# A nanobody against a Lachnospiraceae GxxExxY protein

The surface covered by this nanobody ran along a strand near the target's C-terminus and extended onto neighboring strands and helices, mixing hydrophobic side chains with charged ones. The target was a GxxExxY protein from Lachnospiraceae, possibly a single domain of it.

Target sequence: METISFYDYKEDYYHGFLAGLLKHNKKYVVKSNRESGLGRYDLIMKTHRIRQGKAIIIELKIAENINGLEKGCTRALEKIEKFHYDRALLAEGYTDIAKYGICFYKKECLALKF

Starting nanobody: EVQLVESGGGLVQPGGSLRLSCAASGGSFRDDPVGWFRQAPGKEREFVAAILQIIGLIAYADSVKGRFTISADNSKNTAYLQMNSLKPEDTAVYYCAKSSSPGSFDWGQGTLVTVSS

Here is the predicted structure of the unmutated complex.
């Protein structure tokens, strides 16, 4: 018998889940918890080849209830922009940078693209 | 402009199955977050399922997990919701949503699913 009410849904759980999921894609190097711009992002994927390569910035939030998923995604995107998380990637030479805000509530989630 | 057209709704008996489709006029189902939502009469819209293929993320509401499957066919620019073991509580208008513009969703017009004896 499984009850999701007993799971620890703290940020470390979701961060580990996402990092593990992202590493299945061998075209990308996955980096986490690095200083960029004015703050620290949660996760980045970037191709090994920089020229004509791609980078993906992911910021996650945890909602306290199901109704908070959209607001959480929006807040995640605002953090990426406010703290300029793409600055280091631009300096490395990446020009194709995608940005996602992902918000979880228990096993449910929503994502918004910037 | 990206337009989304849902289809596949209808009347079905409890325990039955339906497959909903969401065809997009443009954009990328690989790169863009896609979700299914539903709204029953007099209730607020609720989350059903989401997919973001480029990072391999798939999620379901607890009420549909194990019964519904979200997927996408990038060659047809179409997302799907396979709904099995349908219950009267699944009766709703189902909406496809796709995040193609910064910080927002584009929405379809909806397709009605009625689960009744």
């Amino acid at each position: 018998m499984e009850t999701i009410s007993f799971y620890d849904y703290k940020e470390d759980y979701y961060h580990g889940f996402l990092a593990g999921l992202l590493k299945h894609n061998k075209k990308y190097v996955v980096k986490s918890n690095r200083e960029s711009g004015l703050g620290r992002y949660d996760l980045i994927m970037k191709t090994h080849r920089i020229r004509q390569g791609k980078a993906i910035i992911i910021e996650l939030k945890i909602a306290e209830n199901i109704n908070g998923l959209e607001k959480g995604c929006t807040r995640a995107l605002e953090k990426i922009e406010k703290f300029h998380y793409d600055r280091a990637l631009l300096a490395e030479g990446y020009t194709d940078i995608a940005k996602y805000g992902i918000c979880f509530y228990k096993k449910e989630c929503l994502a918004l693209k910037f | 402009e990206v337009q989304l057209v849902e289809s596949g709704g209808g009347l079905v008996q409890p325990g039955g199955s339906l497959r909903l489709s969401c065809a997009a006029s443009g954009g990328s189902f690989r790169d863009d977050p896609v979700g299914w939502f539903r709204q029953a009469p007099g209730k607020e819209r609720e989350f059903v399922a989401a997919i973001l293929q480029i990072i391999g993320l798939i999620a379901y509401a607890d009420s549909v997990k194990g019964r519904f499957t979200i997927s996408a066919d990038n060659s047809k620019n179409t997302a799907y919701l396979q709904m099995n073991s349908l219950k009267p509580e699944d009766t709703a208008v189902y909406y496809c949503a796709k995040s193609s513009s910064p910080g927002s969703f584009d929405w379809g017009q909806g397709t009605l699913v009625t689960v009744s004896s």

Residues are numbered sequentially along each chain, without an antibody numbering scheme. Each candidate was made from the running best and compared with it. All structures and binding effects here are computational estimates that only experiments could confirm.

## CDR3 and the target's C-terminus

The first candidate carried Ser99Trp in CDR3. The serine had rested against target Leu112 and hydrogen-bonded to the backbone of Lys113. The change was predicted to diminish binding. No reliable bound arrangement emerged, perhaps because tryptophan was too bulky for a spot so near the target's main chain.

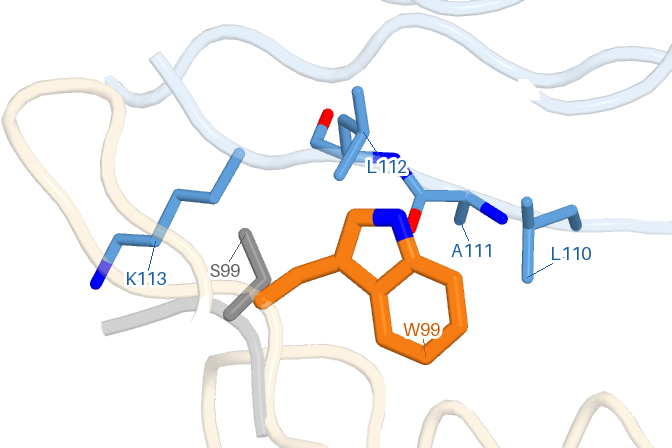
Ser99Trp overlaid on the earlier pose near target Leu112 and Lys113, with the old side chain gray, the new one orange and target residues blue. These views use one predicted model apiece and draw its polar contacts as dashes; only those that persist from model to model count as bonds in the text.

Asp31Pro/Pro102Gln/Phe105Val altered CDR1 and CDR3 together. Asp31 had made a backbone hydrogen bond to target Tyr100, Pro102 had touched Phe114, and Phe105 had covered Leu110 and Leu112. Predicted binding diminished, and the candidate was set aside. Its placement was uncertain, and no single change could be blamed.

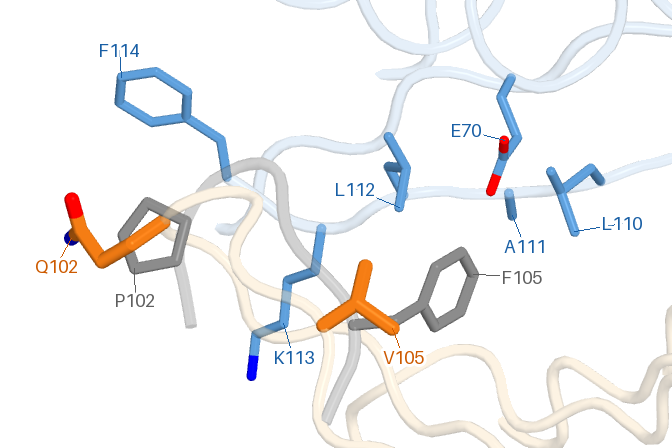
Pro102Gln and Phe105Val overlaid on the earlier pose near target Leu110, Leu112 and Phe114.

Gly103Arg added a side chain where CDR3 had made only a main-chain hydrogen bond with target Lys113. This was predicted to boost binding greatly, and the candidate became the running best. Arginine kept that bond, lay against target Leu77 and Phe114, and formed a salt bridge with Glu81, although binder Pro102 loosened from Phe114. Its long aliphatic stem and positive tip probably suited a hydrophobic patch with an acidic rim.

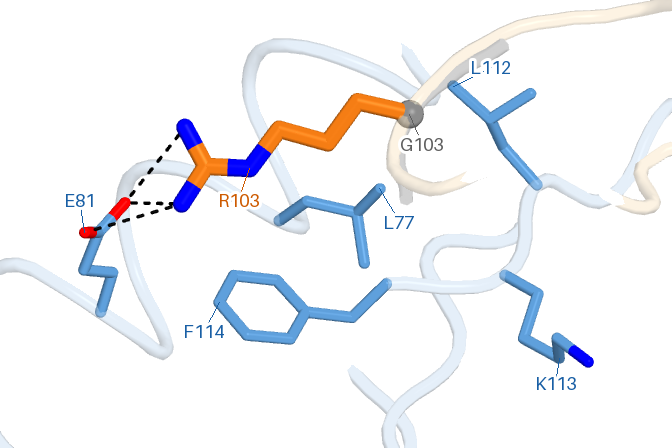
Gly103Arg with target Leu77, Glu81, Lys113 and Phe114.

## CDR2 and its hydrophobic patch

Leu57Ala shortened a CDR2 side chain that had nestled among target Phe17, Leu21, Ile102 and Cys109. Predicted binding stayed about the same, so leucine was retained. Alanine only grazed target Glu2 and Leu21. Elsewhere, binder Phe47 gained a backbone hydrogen bond to target Glu108, while binder Glu44 lost its bond to Asn67 and Arg103 left Leu77. The contacts did not explain why losing so much packing cost so little.

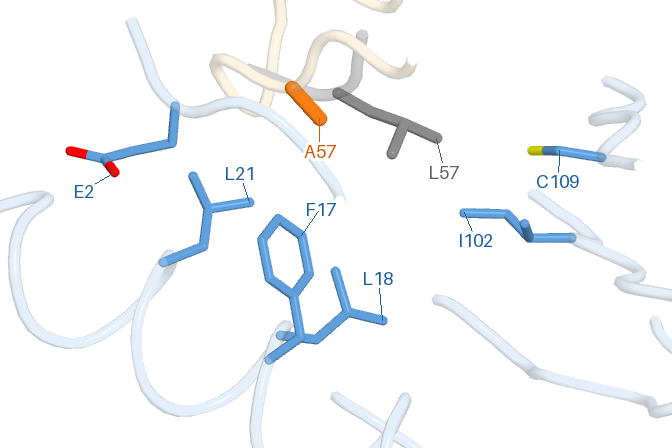
Leu57Ala with target Phe17, Leu21, Ile102 and Cys109.

In CDR2, Leu52Pro replaced a leucine that had leaned on target Tyr100. A large drop in binding was predicted, and the change was discarded. The nanobody could not be placed with confidence. Proline lacks a backbone NH and restricts the main chain, so it may have distorted the loop that presented binder Ile54, Ile55 and Leu57.

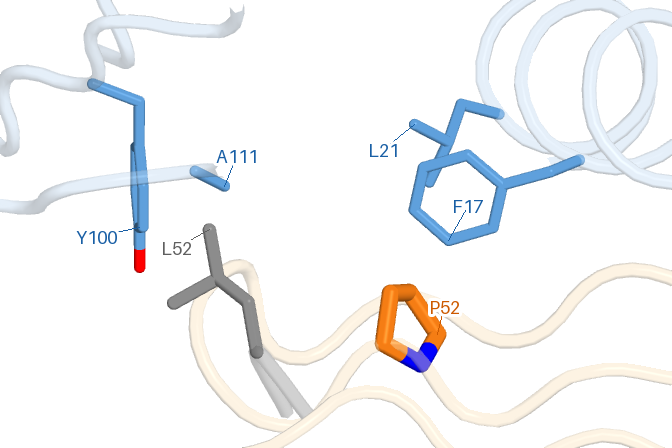
Leu52Pro with target Phe17, Leu21, Tyr100 and Ala111.

Leu52Pro/Gly56Phe/Pro102Ile combined that proline with changes at two peripheral positions. Besides the contact of Leu52 with target Tyr100, Gly56 had brushed Leu21, and Pro102 had brushed Lys113 and Phe114. This candidate was predicted to diminish binding sharply and was rejected. It had no dependable pose. Leu52Pro alone could have accounted for that, leaving the other changes unresolved.

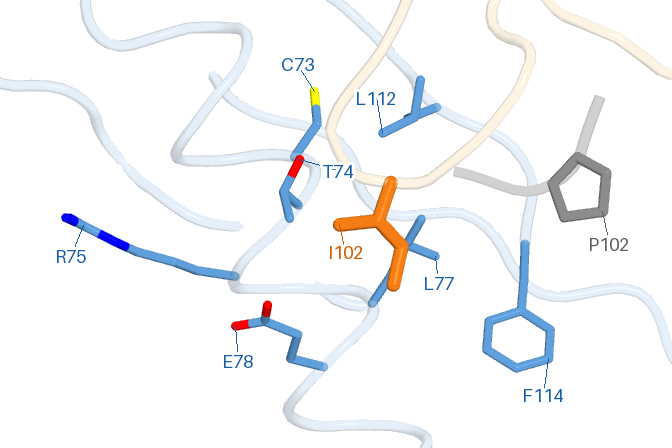
Pro102Ile overlaid on the earlier pose near target Leu77, Leu112 and Phe114.

## CDR3 and CDR1 along the terminal strand

Phe105Leu exchanged a CDR3 ring that had contacted target Glu70, Leu110, Ala111 and Leu112. The change was predicted to boost binding and entered the running best. Leucine still met both target leucines but no longer pressed on Glu70 or Ala111. Withdrawing a bulky nonpolar group from beside a carboxylate may have helped.

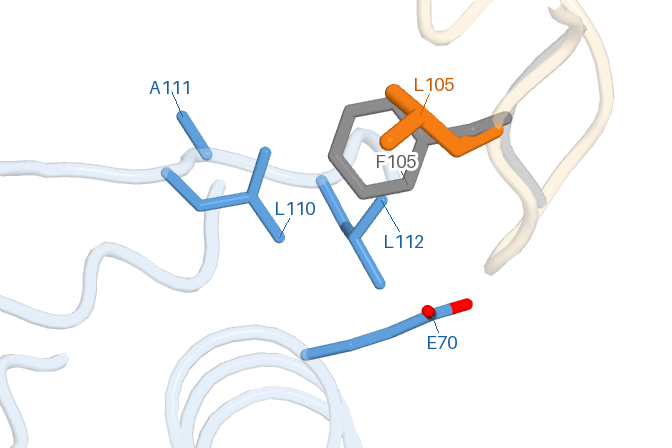
Phe105Leu with target Glu70, Leu110, Ala111 and Leu112.

Arg103Gly restored glycine where arginine had reached target Leu77, Phe114 and Glu81. The reversal diminished predicted binding, so arginine stayed. The main-chain bond with target Lys113 survived, and binder Pro33 gained contact with that lysine. The advantage of Arg103 therefore seemed to come from its side chain.

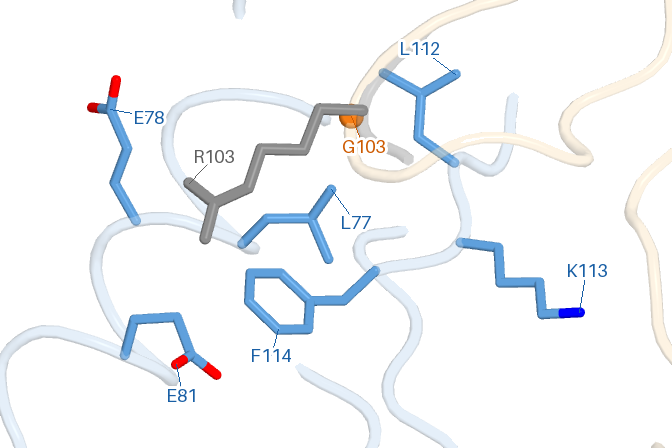
Arg103Gly with target Leu77, Glu81, Lys113 and Phe114.

In CDR1, Pro33Met replaced a ring seated against target Tyr100, Ala111 and Leu112. No appreciable change in binding was predicted, and proline was kept. Methionine touched target Leu110 and Ala111 instead, while binder Ile55 lost contact with target Ile56 and Ser99 lost its bond to Lys113. The flexible, nonpolar chain apparently found a comparable fit.

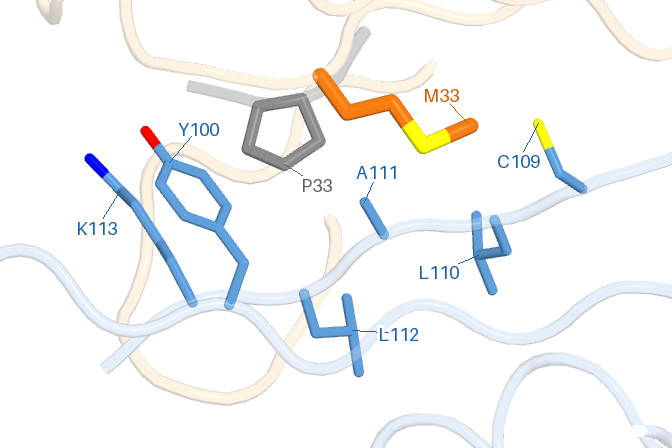
Pro33Met with target Tyr100, Leu110, Ala111 and Leu112.

Ser99Asp introduced a charge at the serine that adjoined target Leu112 and bonded to the Lys113 backbone. Binding was predicted to diminish greatly, and the running best stood. No trustworthy pose was found. Together with the tryptophan result, this suggested that the site needed a small, neutral residue and accommodated neither bulk nor a carboxylate.

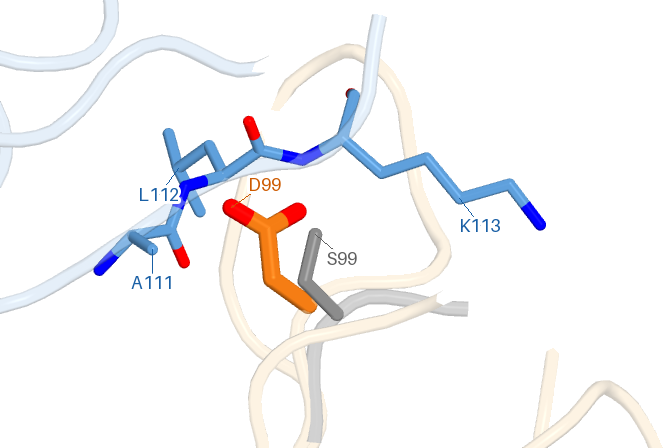
Ser99Asp overlaid on the earlier pose near target Ala111, Leu112 and Lys113.

Asp31Glu/Ser101Asn/Leu105Arg came next. Asp31 had made its backbone bond to target Tyr100, Ser101 had skimmed Lys113, and Leu105 had lain on Leu110 and Leu112. Together the changes were predicted to boost binding, and all were carried forward. Glu31 kept the backbone bond and added a salt bridge with target Lys54, while Asn101 remained marginal. Arg105 traded hydrophobic packing for a salt bridge with target Glu70 and a hydrogen bond to the Ala111 backbone. Better charge pairing was a plausible cause, but this candidate could not apportion the credit.

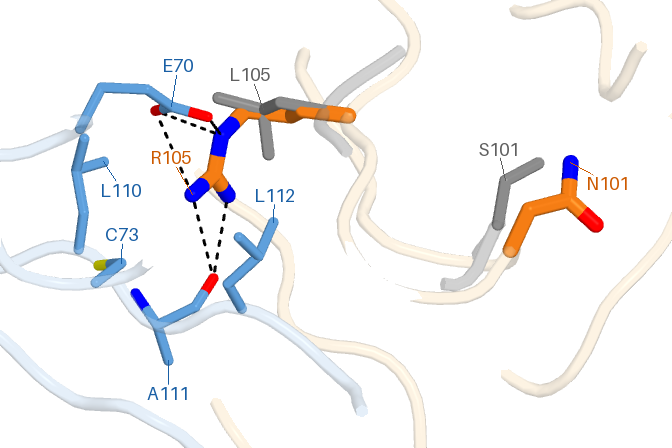
Leu105Arg and Ser101Asn, with target Glu70, Leu110, Ala111 and Leu112.

Pro33Asn put a polar amide in place of the CDR1 ring that met target Tyr100, Ala111 and Leu112. Predicted binding fell steeply, and the change was dropped. The bound arrangement became uncertain. Unlike proline or methionine, asparagine would probably have brought unsatisfied polar groups into a nonpolar contact.

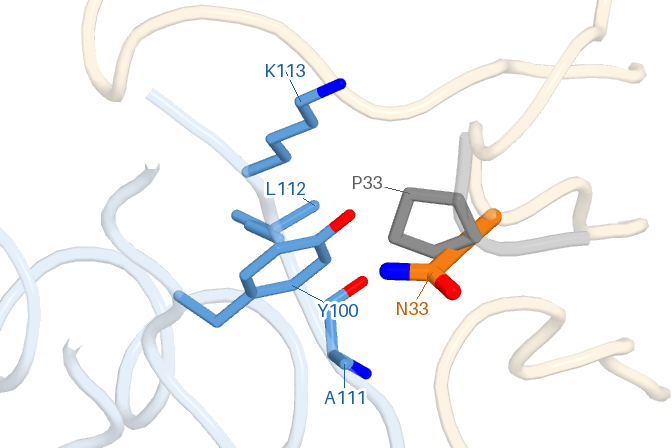
Pro33Asn with target Tyr100, Ala111, Leu112 and Lys113.

## Hydrophobic contacts and their polar margins

Leu57Phe enlarged the CDR2 residue lying among target Phe17, Leu21, Ile102 and Cys109. It was predicted to diminish binding and was not adopted. The ring kept Cys109 but otherwise shifted to target Leu18 and Phe104. Binder Phe37 lost its contact with Leu110, and Arg105 its bond to Ala111. Since alanine had been tolerated, excess bulk may have nudged the nanobody out of position.

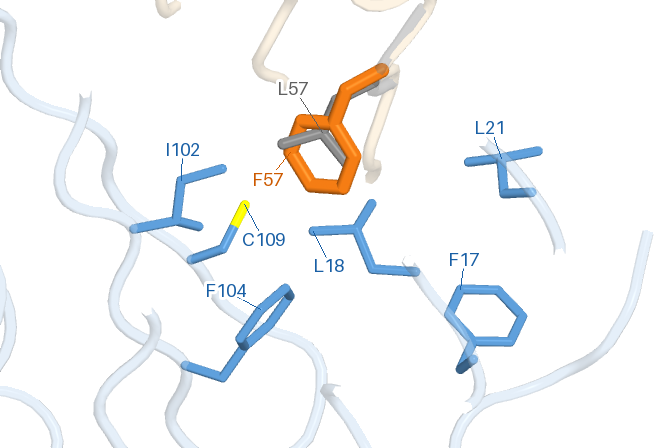
Leu57Phe with target Phe17, Leu18, Leu21, Phe104 and Cys109.

Arg105Phe reinstated the original CDR3 ring where arginine had paired with target Glu70 and bonded to the Ala111 backbone. The prediction was for greatly diminished binding, so arginine remained. Phenylalanine returned to target Leu110 and Leu112 without either polar interaction, and a new salt bridge from binder Glu31 to Lys113 did not compensate. This single change showed that arginine was favored over phenylalanine here, probably because it satisfied the nearby acid.

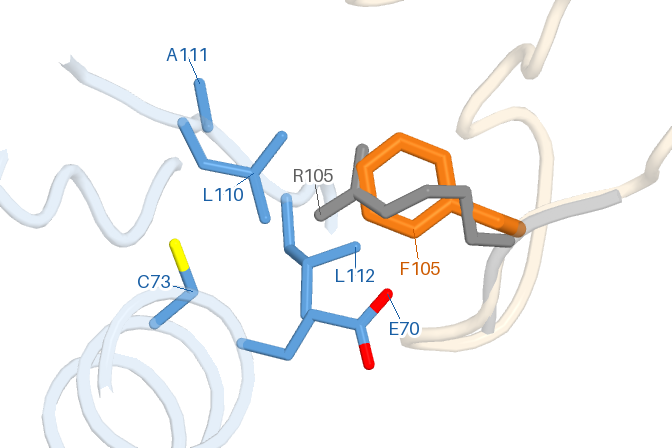
Arg105Phe with target Glu70, Leu110, Ala111 and Leu112.

Pro33Ile placed a branched side chain at the CDR1 contact with target Tyr100, Ala111 and Leu112. This was predicted to diminish binding severely, and proline again stayed. No convincing pose resulted. Hydrophobicity alone was evidently insufficient: branching next to the backbone may have crowded a space that compact proline and pliable methionine could occupy.

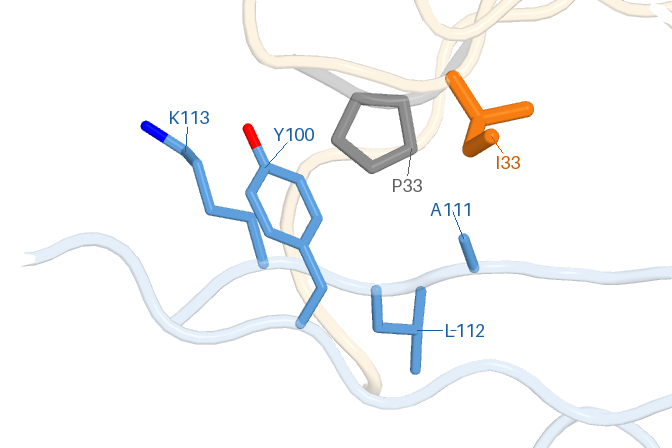
Pro33Ile with target Tyr100, Ala111, Leu112 and Lys113.

## CDR3 beside target Lys113

Ser100Asp changed a binder residue that had only glanced off target Lys113. A large loss of binding was predicted, and the candidate was rejected. Aspartate made no lasting target contact. Binder Glu31 and Pro33 gained contacts with Lys113, but Arg103 lost both its Glu81 salt bridge and its main-chain bond, and Phe37 left Leu110. The harm appeared indirect, perhaps through a rearranged CDR3.

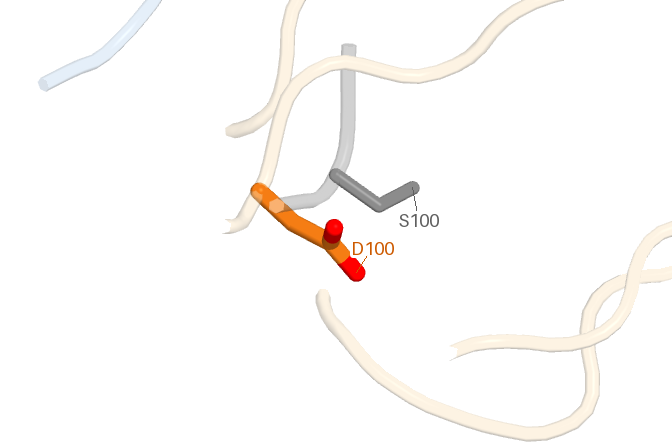
Ser100Asp, with no target residue close enough to be drawn.

Ser100Glu put a longer acid at the same lightly engaged serine. It too was predicted to diminish binding greatly and was discarded. Glutamate merely brushed target Lys113 and Phe114. Binder Glu31 and Pro33 again engaged Lys113, and Pro102 reached Leu77, but Arg103 lost Leu77 and Glu81, and Phe37 lost Leu110. Both acids thus seemed to pull Arg103 from its site without pairing with the target lysine themselves.

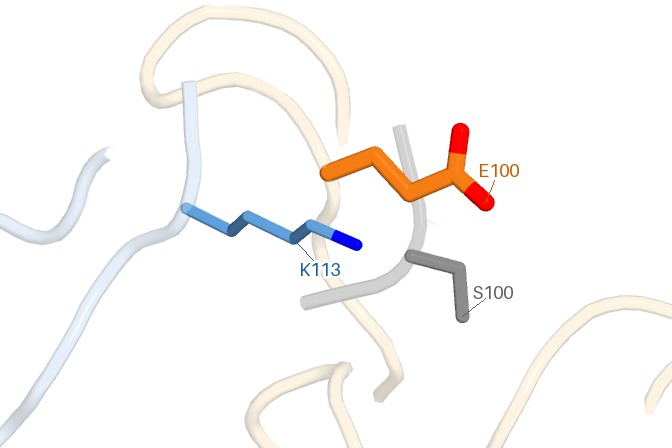
Ser100Glu beside target Lys113.

## The assembled interface

The best design overall carried Asp31Glu/Ser101Asn/Gly103Arg/Phe105Arg. It was predicted to bind far better than the starting nanobody, and its interface was modelled with confidence.

Final nanobody: EVQLVESGGGLVQPGGSLRLSCAASGGSFREDPVGWFRQAPGKEREFVAAILQIIGLIAYADSVKGRFTISADNSKNTAYLQMNSLKPEDTAVYYCAKSSNPRSRDWGQGTLVTVSS

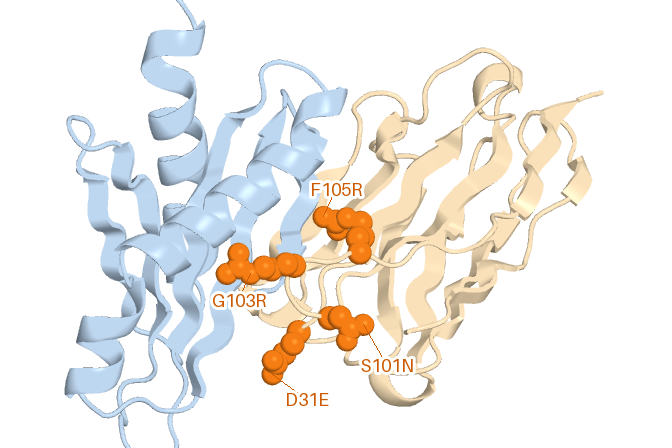
The final complex, with the target pale blue, the binder pale orange and side chains that differ from the start as orange spheres.

The predictions favored a close fit along the target's terminal strand, bordered by complementary charges. The clearest preferences were for arginine at binder position 103, spanning target Leu77, Phe114 and Glu81, and at 105, reaching Glu70 and the Ala111 backbone. Binder Glu31 and Asp32 paired with target Lys54 and Lys113, although their individual contributions were never isolated.

Against the strand, the predictions favored small, neutral serine at binder position 99 and proline or flexible methionine at 33, with framework Phe37 and Phe47 covering target Glu108 to Leu110. In CDR2, Leu52, Ile54 and Ile55 supplied aliphatic contacts, and position 57 accepted leucine or alanine.

The changes to avoid, by these predictions, were proline at binder position 52, asparagine or isoleucine at 33, aromatic bulk at 57, 99 or 105, and acids at 99 or 100, even with a target lysine close by.